Engineer: The target is a HEPN domain-containing protein from a Chthoniobacterales bacterium, possibly just one domain of it: MKGNRDAARAWLAKGESDLAAAHLCINADIALDAAWFHCQQAVEKFLKAWLVARETQFPFVHDLGKLVSLCAGSDTHFERLRPEALALTPFAVQVRYSAEFWPTGSDANLALQAAKTIQQVVKERWPVS

The starting binder is a nanobody: QVQLVESGGGLVQAGGSLRLSCTASGYDSKASIFAWYRQAPGKERELVAAIYGSSLTSYADSVKGRFTISRDNTKNTVSLQMDSLKPEDTAVYYCNAIGYDKDTGRFGQFWGQGTQVTVSS

A model of the two together, with the target as the first chain:
Amino acid sequence: MKGNRDAARAWLAKGESDLAAAHLCINADIALDAAWFHCQQAVEKFLKAWLVARETQFPFVHDLGKLVSLCAGSDTHFERLRPEALALTPFAVQVRYSAEFWPTGSDANLALQAAKTIQQVVKERWPVS
Amino acid sequence: QVQLVESGGGLVQAGGSLRLSCTASGYDSKASIFAWYRQAPGKERELVAAIYGSSLTSYADSVKGRFTISRDNTKNTVSLQMDSLKPEDTAVYYCNAIGYDKDTGRFGQFWGQGTQVTVSS
Repeated sequence: MKGNRDAARAWLAKGESDLAAAHLCINADIALDAAWFHCQQAVEKFLKAWLVARETQFPFVHDLGKLVSLCAGSDTHFERLRPEALALTPFAVQVRYSAEFWPTGSDANLALQAAKTIQQVVKERWPVS
Repeated sequence: QVQLVESGGGLVQAGGSLRLSCTASGYDSKASIFAWYRQAPGKERELVAAIYGSSLTSYADSVKGRFTISRDNTKNTVSLQMDSLKPEDTAVYYCNAIGYDKDTGRFGQFWGQGTQVTVSS
């Protein structure tokens, strides 16, 4: 429990670092493709942090919808996050391999909003000791 | 009041082609993602193709090189060109949209009613 709680907090902190990077890029209106990627990475880390804190094993994947399903298996409040997770999922893989992906400021702001919504639920539903 | 209406399904022989179309109404033209899913009898619904923005696409491995997703933002329409069809492609195909609702501050997921595609051997 204590070791898992420390690992979960490390995941959460890394996700918050990603979100901070996304916020800075969006505010400066630069590197919006990287900002989008950071939003996806933040959400992946938030959901994994929650699963680690619950001692739940999860696959090595970037599939945010699958991660939401795993969380929802233990806490049904996560079921409502599926649209936010799906809004980020197709672009996680494509951003890594597509020279053609250039999100607008509006696209990046929507990604940030989706990531903030998921962050809020993960923190509100954080497992207690 | 979002409504997704699919068309273009039908019966086709193996090796043939079909073009599915889906029009979103009651929705701002700025859906974040359009996608096509399919569900064969006794199987789980699976993602077939997705398009974000004007040109960024993703495909299931089983359809790569045979299917092409495209969108026309002026008509809020997404299409799926399906070439070299196989009996394994037989399924109900569903249009899917994901977009942001500024009134609730939340994203929503919307589904069409589905259109049958049957590929005879």

Where does it sit?

Analyst: The structures and binding effects here are all computed predictions, with no assay behind them. Numbering is sequential along each chain, not by an antibody scheme.

The site spans target helices and loops. In the binder's CDR1, I33 rests on target A87, P90 and F91. In CDR2, Y52 touches target F91 and hydrogen-bonds to D107, L56 lies against target F91, Q94 and F101, and the T57 backbone bonds to target Q94.

In CDR3, I98 meets target L86 and A87, and Y100 meets target L110 and Q113. Binder R106 forms a salt bridge with target E84 and bonds to the R80 backbone. Binder F107 covers target P83, E84, A87, L110 and A114, its backbone bonding to E84.

Engineer: With that as the reference, is I33W/Y52R/T57Q/Y100T harmful or helpful?

Analyst: Harmful, by prediction. The candidate has no reliable pose, so its contacts are unknown. Extra bulk and charge beside target F91 may fit poorly, but no single edit can be blamed.

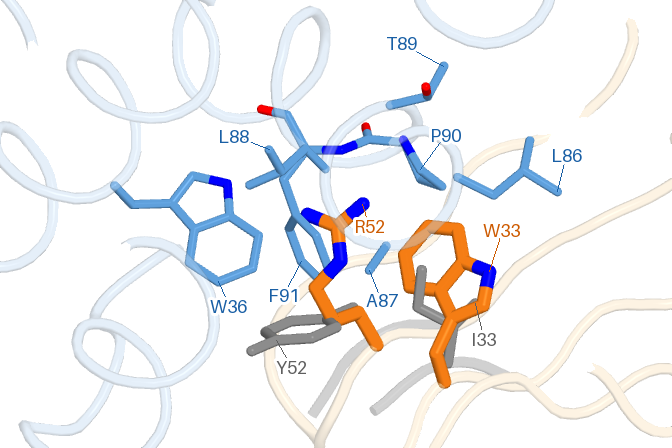
Y52R and I33W overlaid on the reference pose near target W36, A87, P90 and F91, with old side chains gray, new ones orange and target residues blue. Each close-up shows one of several predicted models, with close polar atoms joined by dashes; a bond that most other predictions lack is treated as absent in the text.

Engineer: Is binding lower or higher after K30E/S55G/L56I/Q109R?

Analyst: Predicted to be lower, and the binder cannot be placed with confidence. In the reference, K30 and S55 make no lasting contact, and Q109 only grazes target R82, P83 and L86. Isoleucine might disturb the fit against target F91 and F101, or arginine might be repelled by target R82.

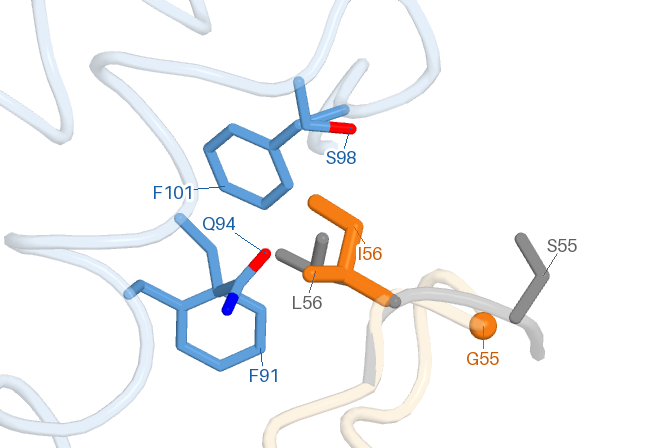
L56I and S55G overlaid on the reference pose near target F91, Q94 and F101.

Engineer: Is complex formation favoured or disfavoured by D101N/F107L?

Analyst: Disfavoured in the model, with no dependable pose. Binder D101 has no stable contact, whereas F107 spans the target's helical surface from P83 to A114. Losing that broad ring is the likelier cause, though the edits are not separated.

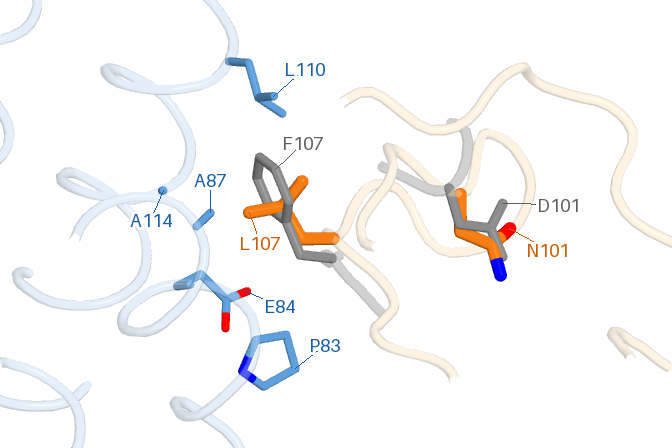
F107L and D101N with target P83, E84, A87, L110 and A114.

Engineer: What is the expected outcome of L56F/T57V/R106N/F107S?

Analyst: Probably diminished binding, so the start remains the reference. The new arrangement is uncertain, but asparagine cannot keep the salt bridge to target E84, and serine offers little of the nonpolar surface that binder F107 lays on the helices.

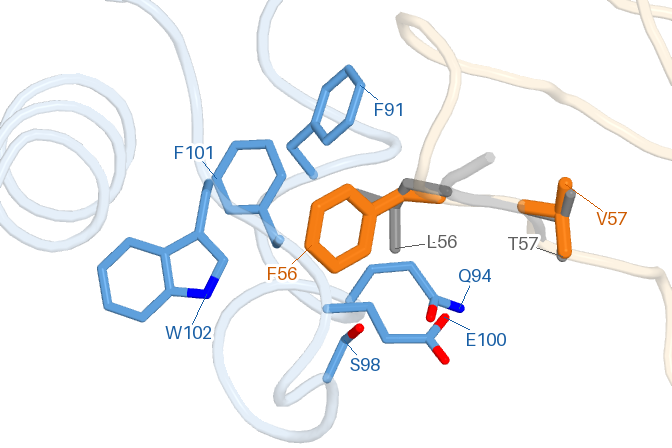
L56F and T57V overlaid on the reference pose near target F91, Q94 and F101.

Engineer: Does Y52L/G105Q harm or help?

Analyst: It is predicted to help greatly, and this candidate becomes the reference. Binder L52 gives up the tyrosine's hydrogen bond to target D107, still touches D107 and F91, and reaches W36. Binder Q105, like the glycine, has no steady partner.

Elsewhere, binder S32 gains target L110, and binder L47 and A50 gain target P90. Target E84 loses its salt bridge with binder R106 and its bond to the F107 backbone. A compact leucine plausibly lets the binder settle into better nonpolar packing, although its effect is not isolated.

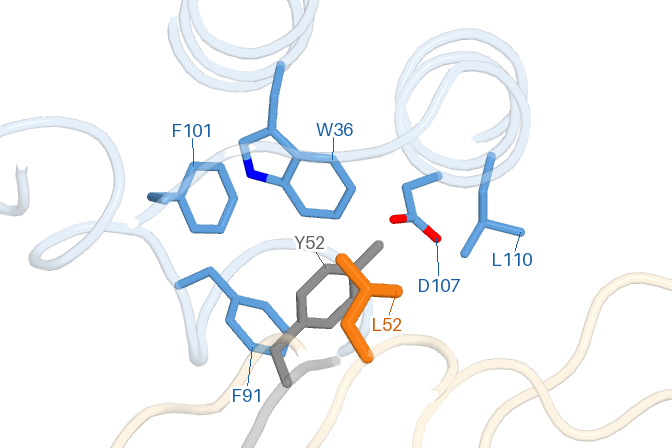
Y52L with target W36, F91, F101 and D107.

Engineer: Does binding go down or up with I51M/F107W?

Analyst: Far down, as modelled. Binder residue 51 only brushes target F91 either way. W107 keeps the phenylalanine's target neighbours and adds a hydrogen bond to E84, while binder Y100 loses target L110. The larger ring may crowd Y100, but the contacts hardly explain so large a drop.

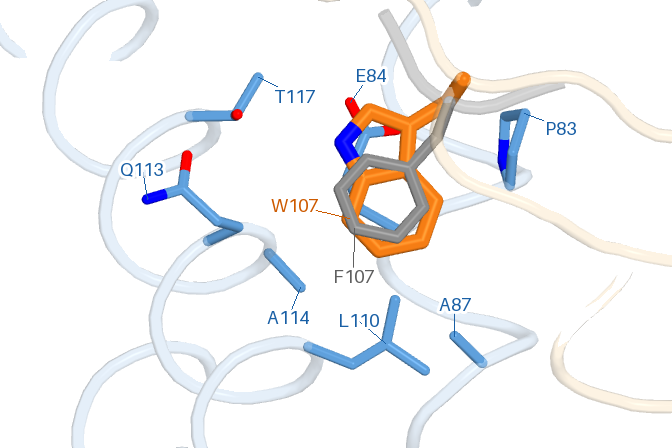
F107W with target P83, E84, A87, L110, Q113 and A114.

Engineer: Does S32Q/L56S/Y100F/F107G favour or disfavour the complex?

Analyst: It strongly disfavours it in the prediction, and no clear pose emerges. In the reference, binder S32, Y100 and F107 all touch target L110, while binder L56 now lies on target F101, W102 and P103. Deleting the ring at 107 probably strips away important packing, and the other edits may contribute.

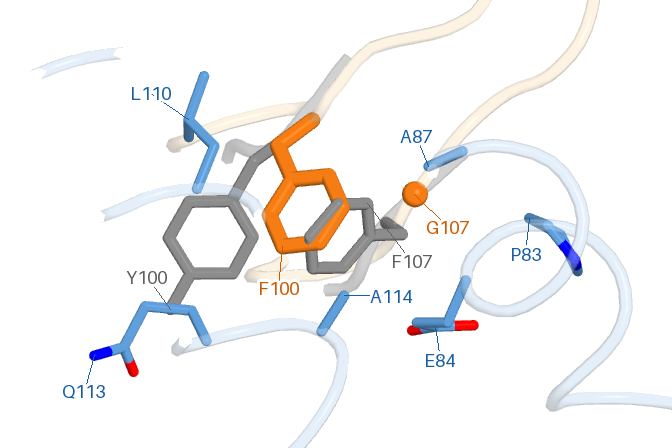
F107G and Y100F with target P83, A87, L110 and Q113.

Engineer: What should we expect from L52K/I98W?

Analyst: Much weaker predicted binding, without a trustworthy pose. Lysine brings a charge to where leucine meets target W36 and F91, a cost that nearby D107 may not repay. Tryptophan may also be too large for the isoleucine's place against target L86 and A87.

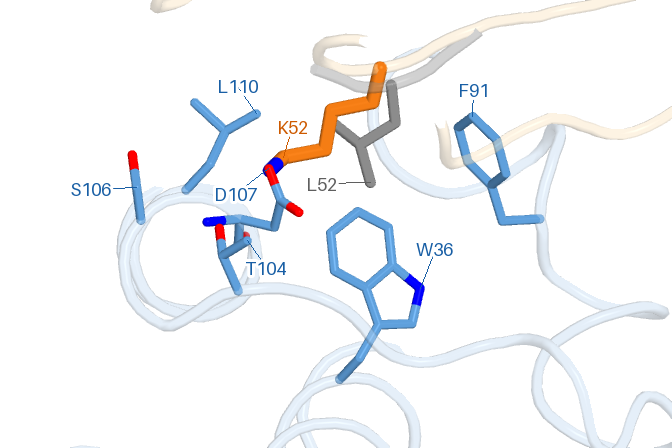
L52K overlaid on the reference pose near target W36, F91, D107 and L110.

Engineer: Is S58R/Y100L harmful or helpful?

Analyst: Very harmful, the model suggests. Like the serine, R58 bonds to the target P90 backbone and touches F91. Like the tyrosine, L100 meets target L110 and Q113.

The differences lie elsewhere. Binder I33, L52 and L56 gain target P90, F101 and F91 respectively, but binder S32 leaves target L110, and binder L47 and A50 leave P90. That suggests a less favourable seating, even though the edited residues keep their partners.

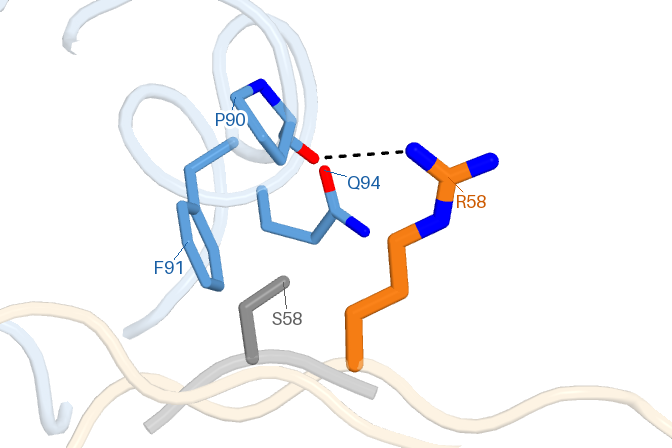
S58R with target P90, F91 and Q94.

Engineer: Is binding lower or higher after S58L/Q109W?

Analyst: Computed to be far lower, with the placement unresolved. Leucine lacks the hydroxyl that lets binder S58 bond to the target P90 backbone. Tryptophan also adds considerable bulk where binder Q109 touches target P83. Either could be responsible.

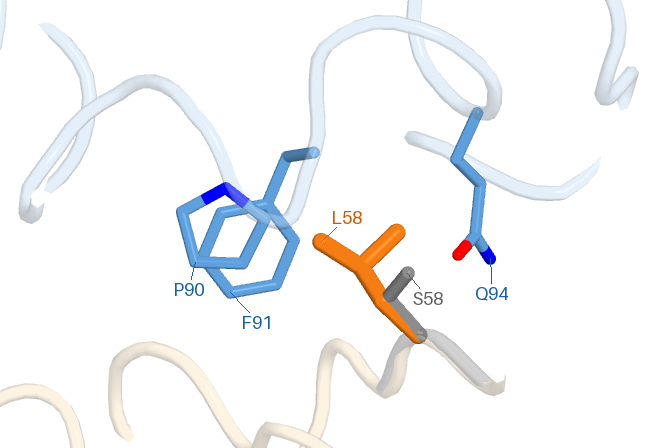
S58L overlaid on the reference pose near target P90, F91 and Q94.

Engineer: Is complex formation favoured or disfavoured by A50M/L52Y/L56R/S58K?

Analyst: Heavily disfavoured, by prediction, and there is no firm pose to inspect. Every edit enlarges a CDR2 side chain. Binder A50, L52 and S58 all sit against target F91, so crowding is plausible, and R56 brings a charge toward target F101 and W102.

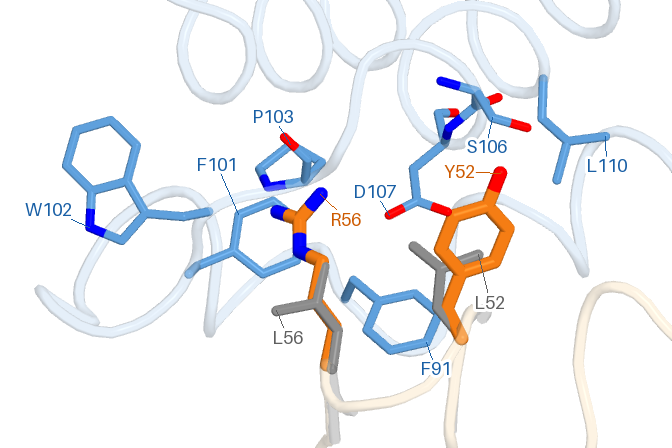
L56R and L52Y overlaid on the reference pose near target F91, F101, W102 and D107.

Engineer: What is the expected outcome of A50T/L56F/S58A/Y100I?

Analyst: Probably much diminished binding. T50 loses the alanine's hold on target P90 and F91, and A58 loses the bond to the P90 backbone. F56 keeps target F101 but trades W102 and P103 for F91, Q94 and S98, while I100 merely skims target L110 and Q113.

Binder L52 gains target F101, but binder S32 and L47 let go of target L110 and P90. The binder appears to loosen on both patches.

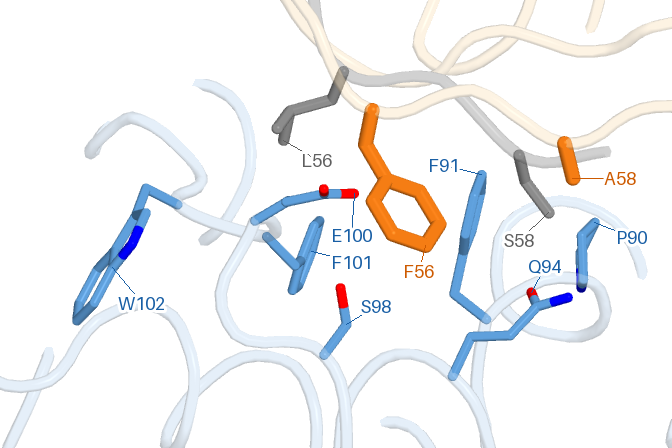
L56F and S58A with target P90, F91, Q94, S98 and F101.

Engineer: Would I33E/L52Y/L56I/I98V harm or help?

Analyst: It is predicted to do great harm, leaving no convincing pose. Glutamate puts a charge where binder I33 meets nonpolar target A87 and F91, which is probably costly. The bulkier tyrosine also returns at 52, and valine shortens the side chain facing target L86 and A87.

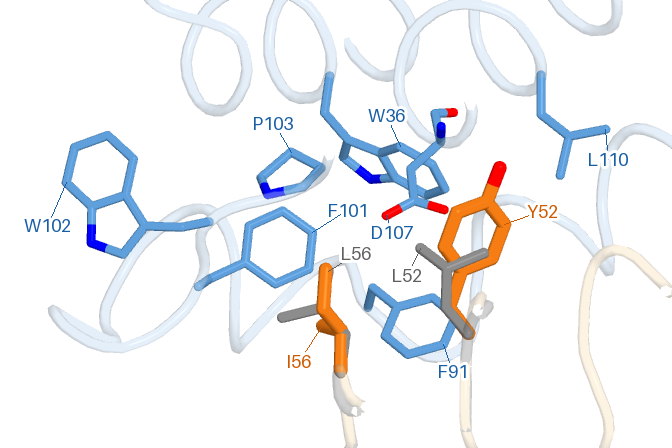
L52Y and L56I overlaid on the reference pose near target W36, F91, F101 and D107.

Engineer: Does S32K/L56N/G99V/Q105G leave binding lower or higher?

Analyst: Higher in the model, making this the new reference. Where leucine lies on target F101, W102 and P103, N56 keeps F101 and hydrogen-bonds to the W102 backbone. A short amide may suit that loop's available backbone, though the edits share the credit.

Binder K32 retains target L110, V99 stays without a steady partner, and L52 gains target F101. The restored G105 just grazes target T117, so glutamine there appears dispensable.

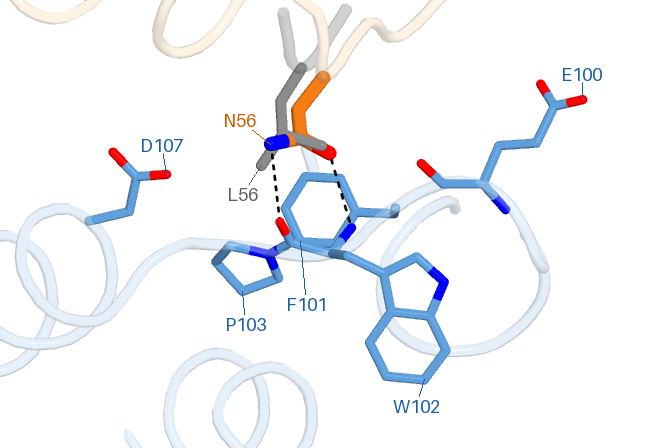
L56N with target F101, W102 and P103.

Engineer: Is the complex favoured or disfavoured by A31I/Q109D?

Analyst: Favoured, as computed, and both edits join the reference. Binder residue 31 makes no lasting contact before or after. D109 keeps the glutamine's contact with target P83 and adds L86. Its charge may complement nearby target R82, but no salt bridge appears, and an indirect effect of I31 remains possible.

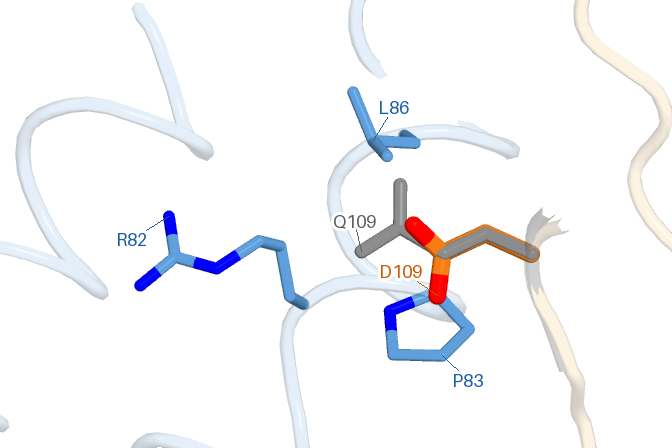
Q109D with target R82, P83 and L86.

Engineer: Which design is best overall?

Analyst: That candidate, which differs from the start by A31I/S32K/Y52L/L56N/G99V/Q109D. It is predicted to bind far better than the start, with a confidently modelled interface.

Its sequence is: QVQLVESGGGLVQAGGSLRLSCTASGYDSKIKIFAWYRQAPGKERELVAAILGSSNTSYADSVKGRFTISRDNTKNTVSLQMDSLKPEDTAVYYCNAIVYDKDTGRFGDFWGQGTQVTVSS

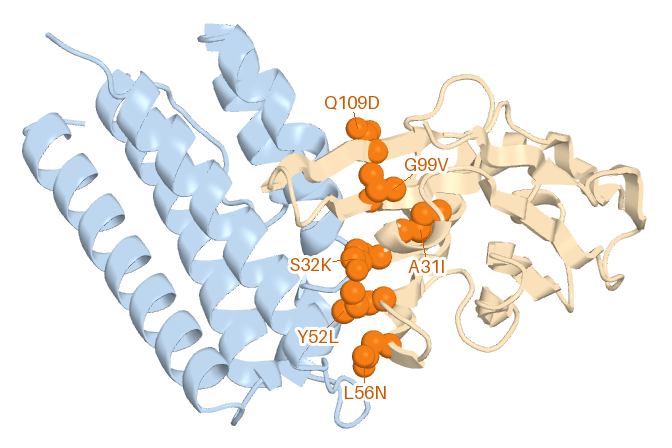
The whole final complex, with the target pale blue, the binder pale orange and side chains that differ from the start as orange spheres.

Engineer: What does this target want from a binder?

Analyst: The predictions favour compact nonpolar side chains around target P90 and F91, supplied by binder I33, L47, A50 and L52. Beside them, they favour short polar residues that bond to the target backbone: binder S58 to target P90, and binder N56 to target W102.

On the helices, they favour binder I98 against target L86 and A87, the rings of Y100 and F107 over target L110 and Q113, and D109 beside target P83 and L86. The salt bridge to target E84 seems expendable.

They argue against charge at binder 33 or 52, extra bulk at 50, 58 or 98, and replacing Y100 or F107. Since every candidate combines edits, these preferences for individual positions remain inferences.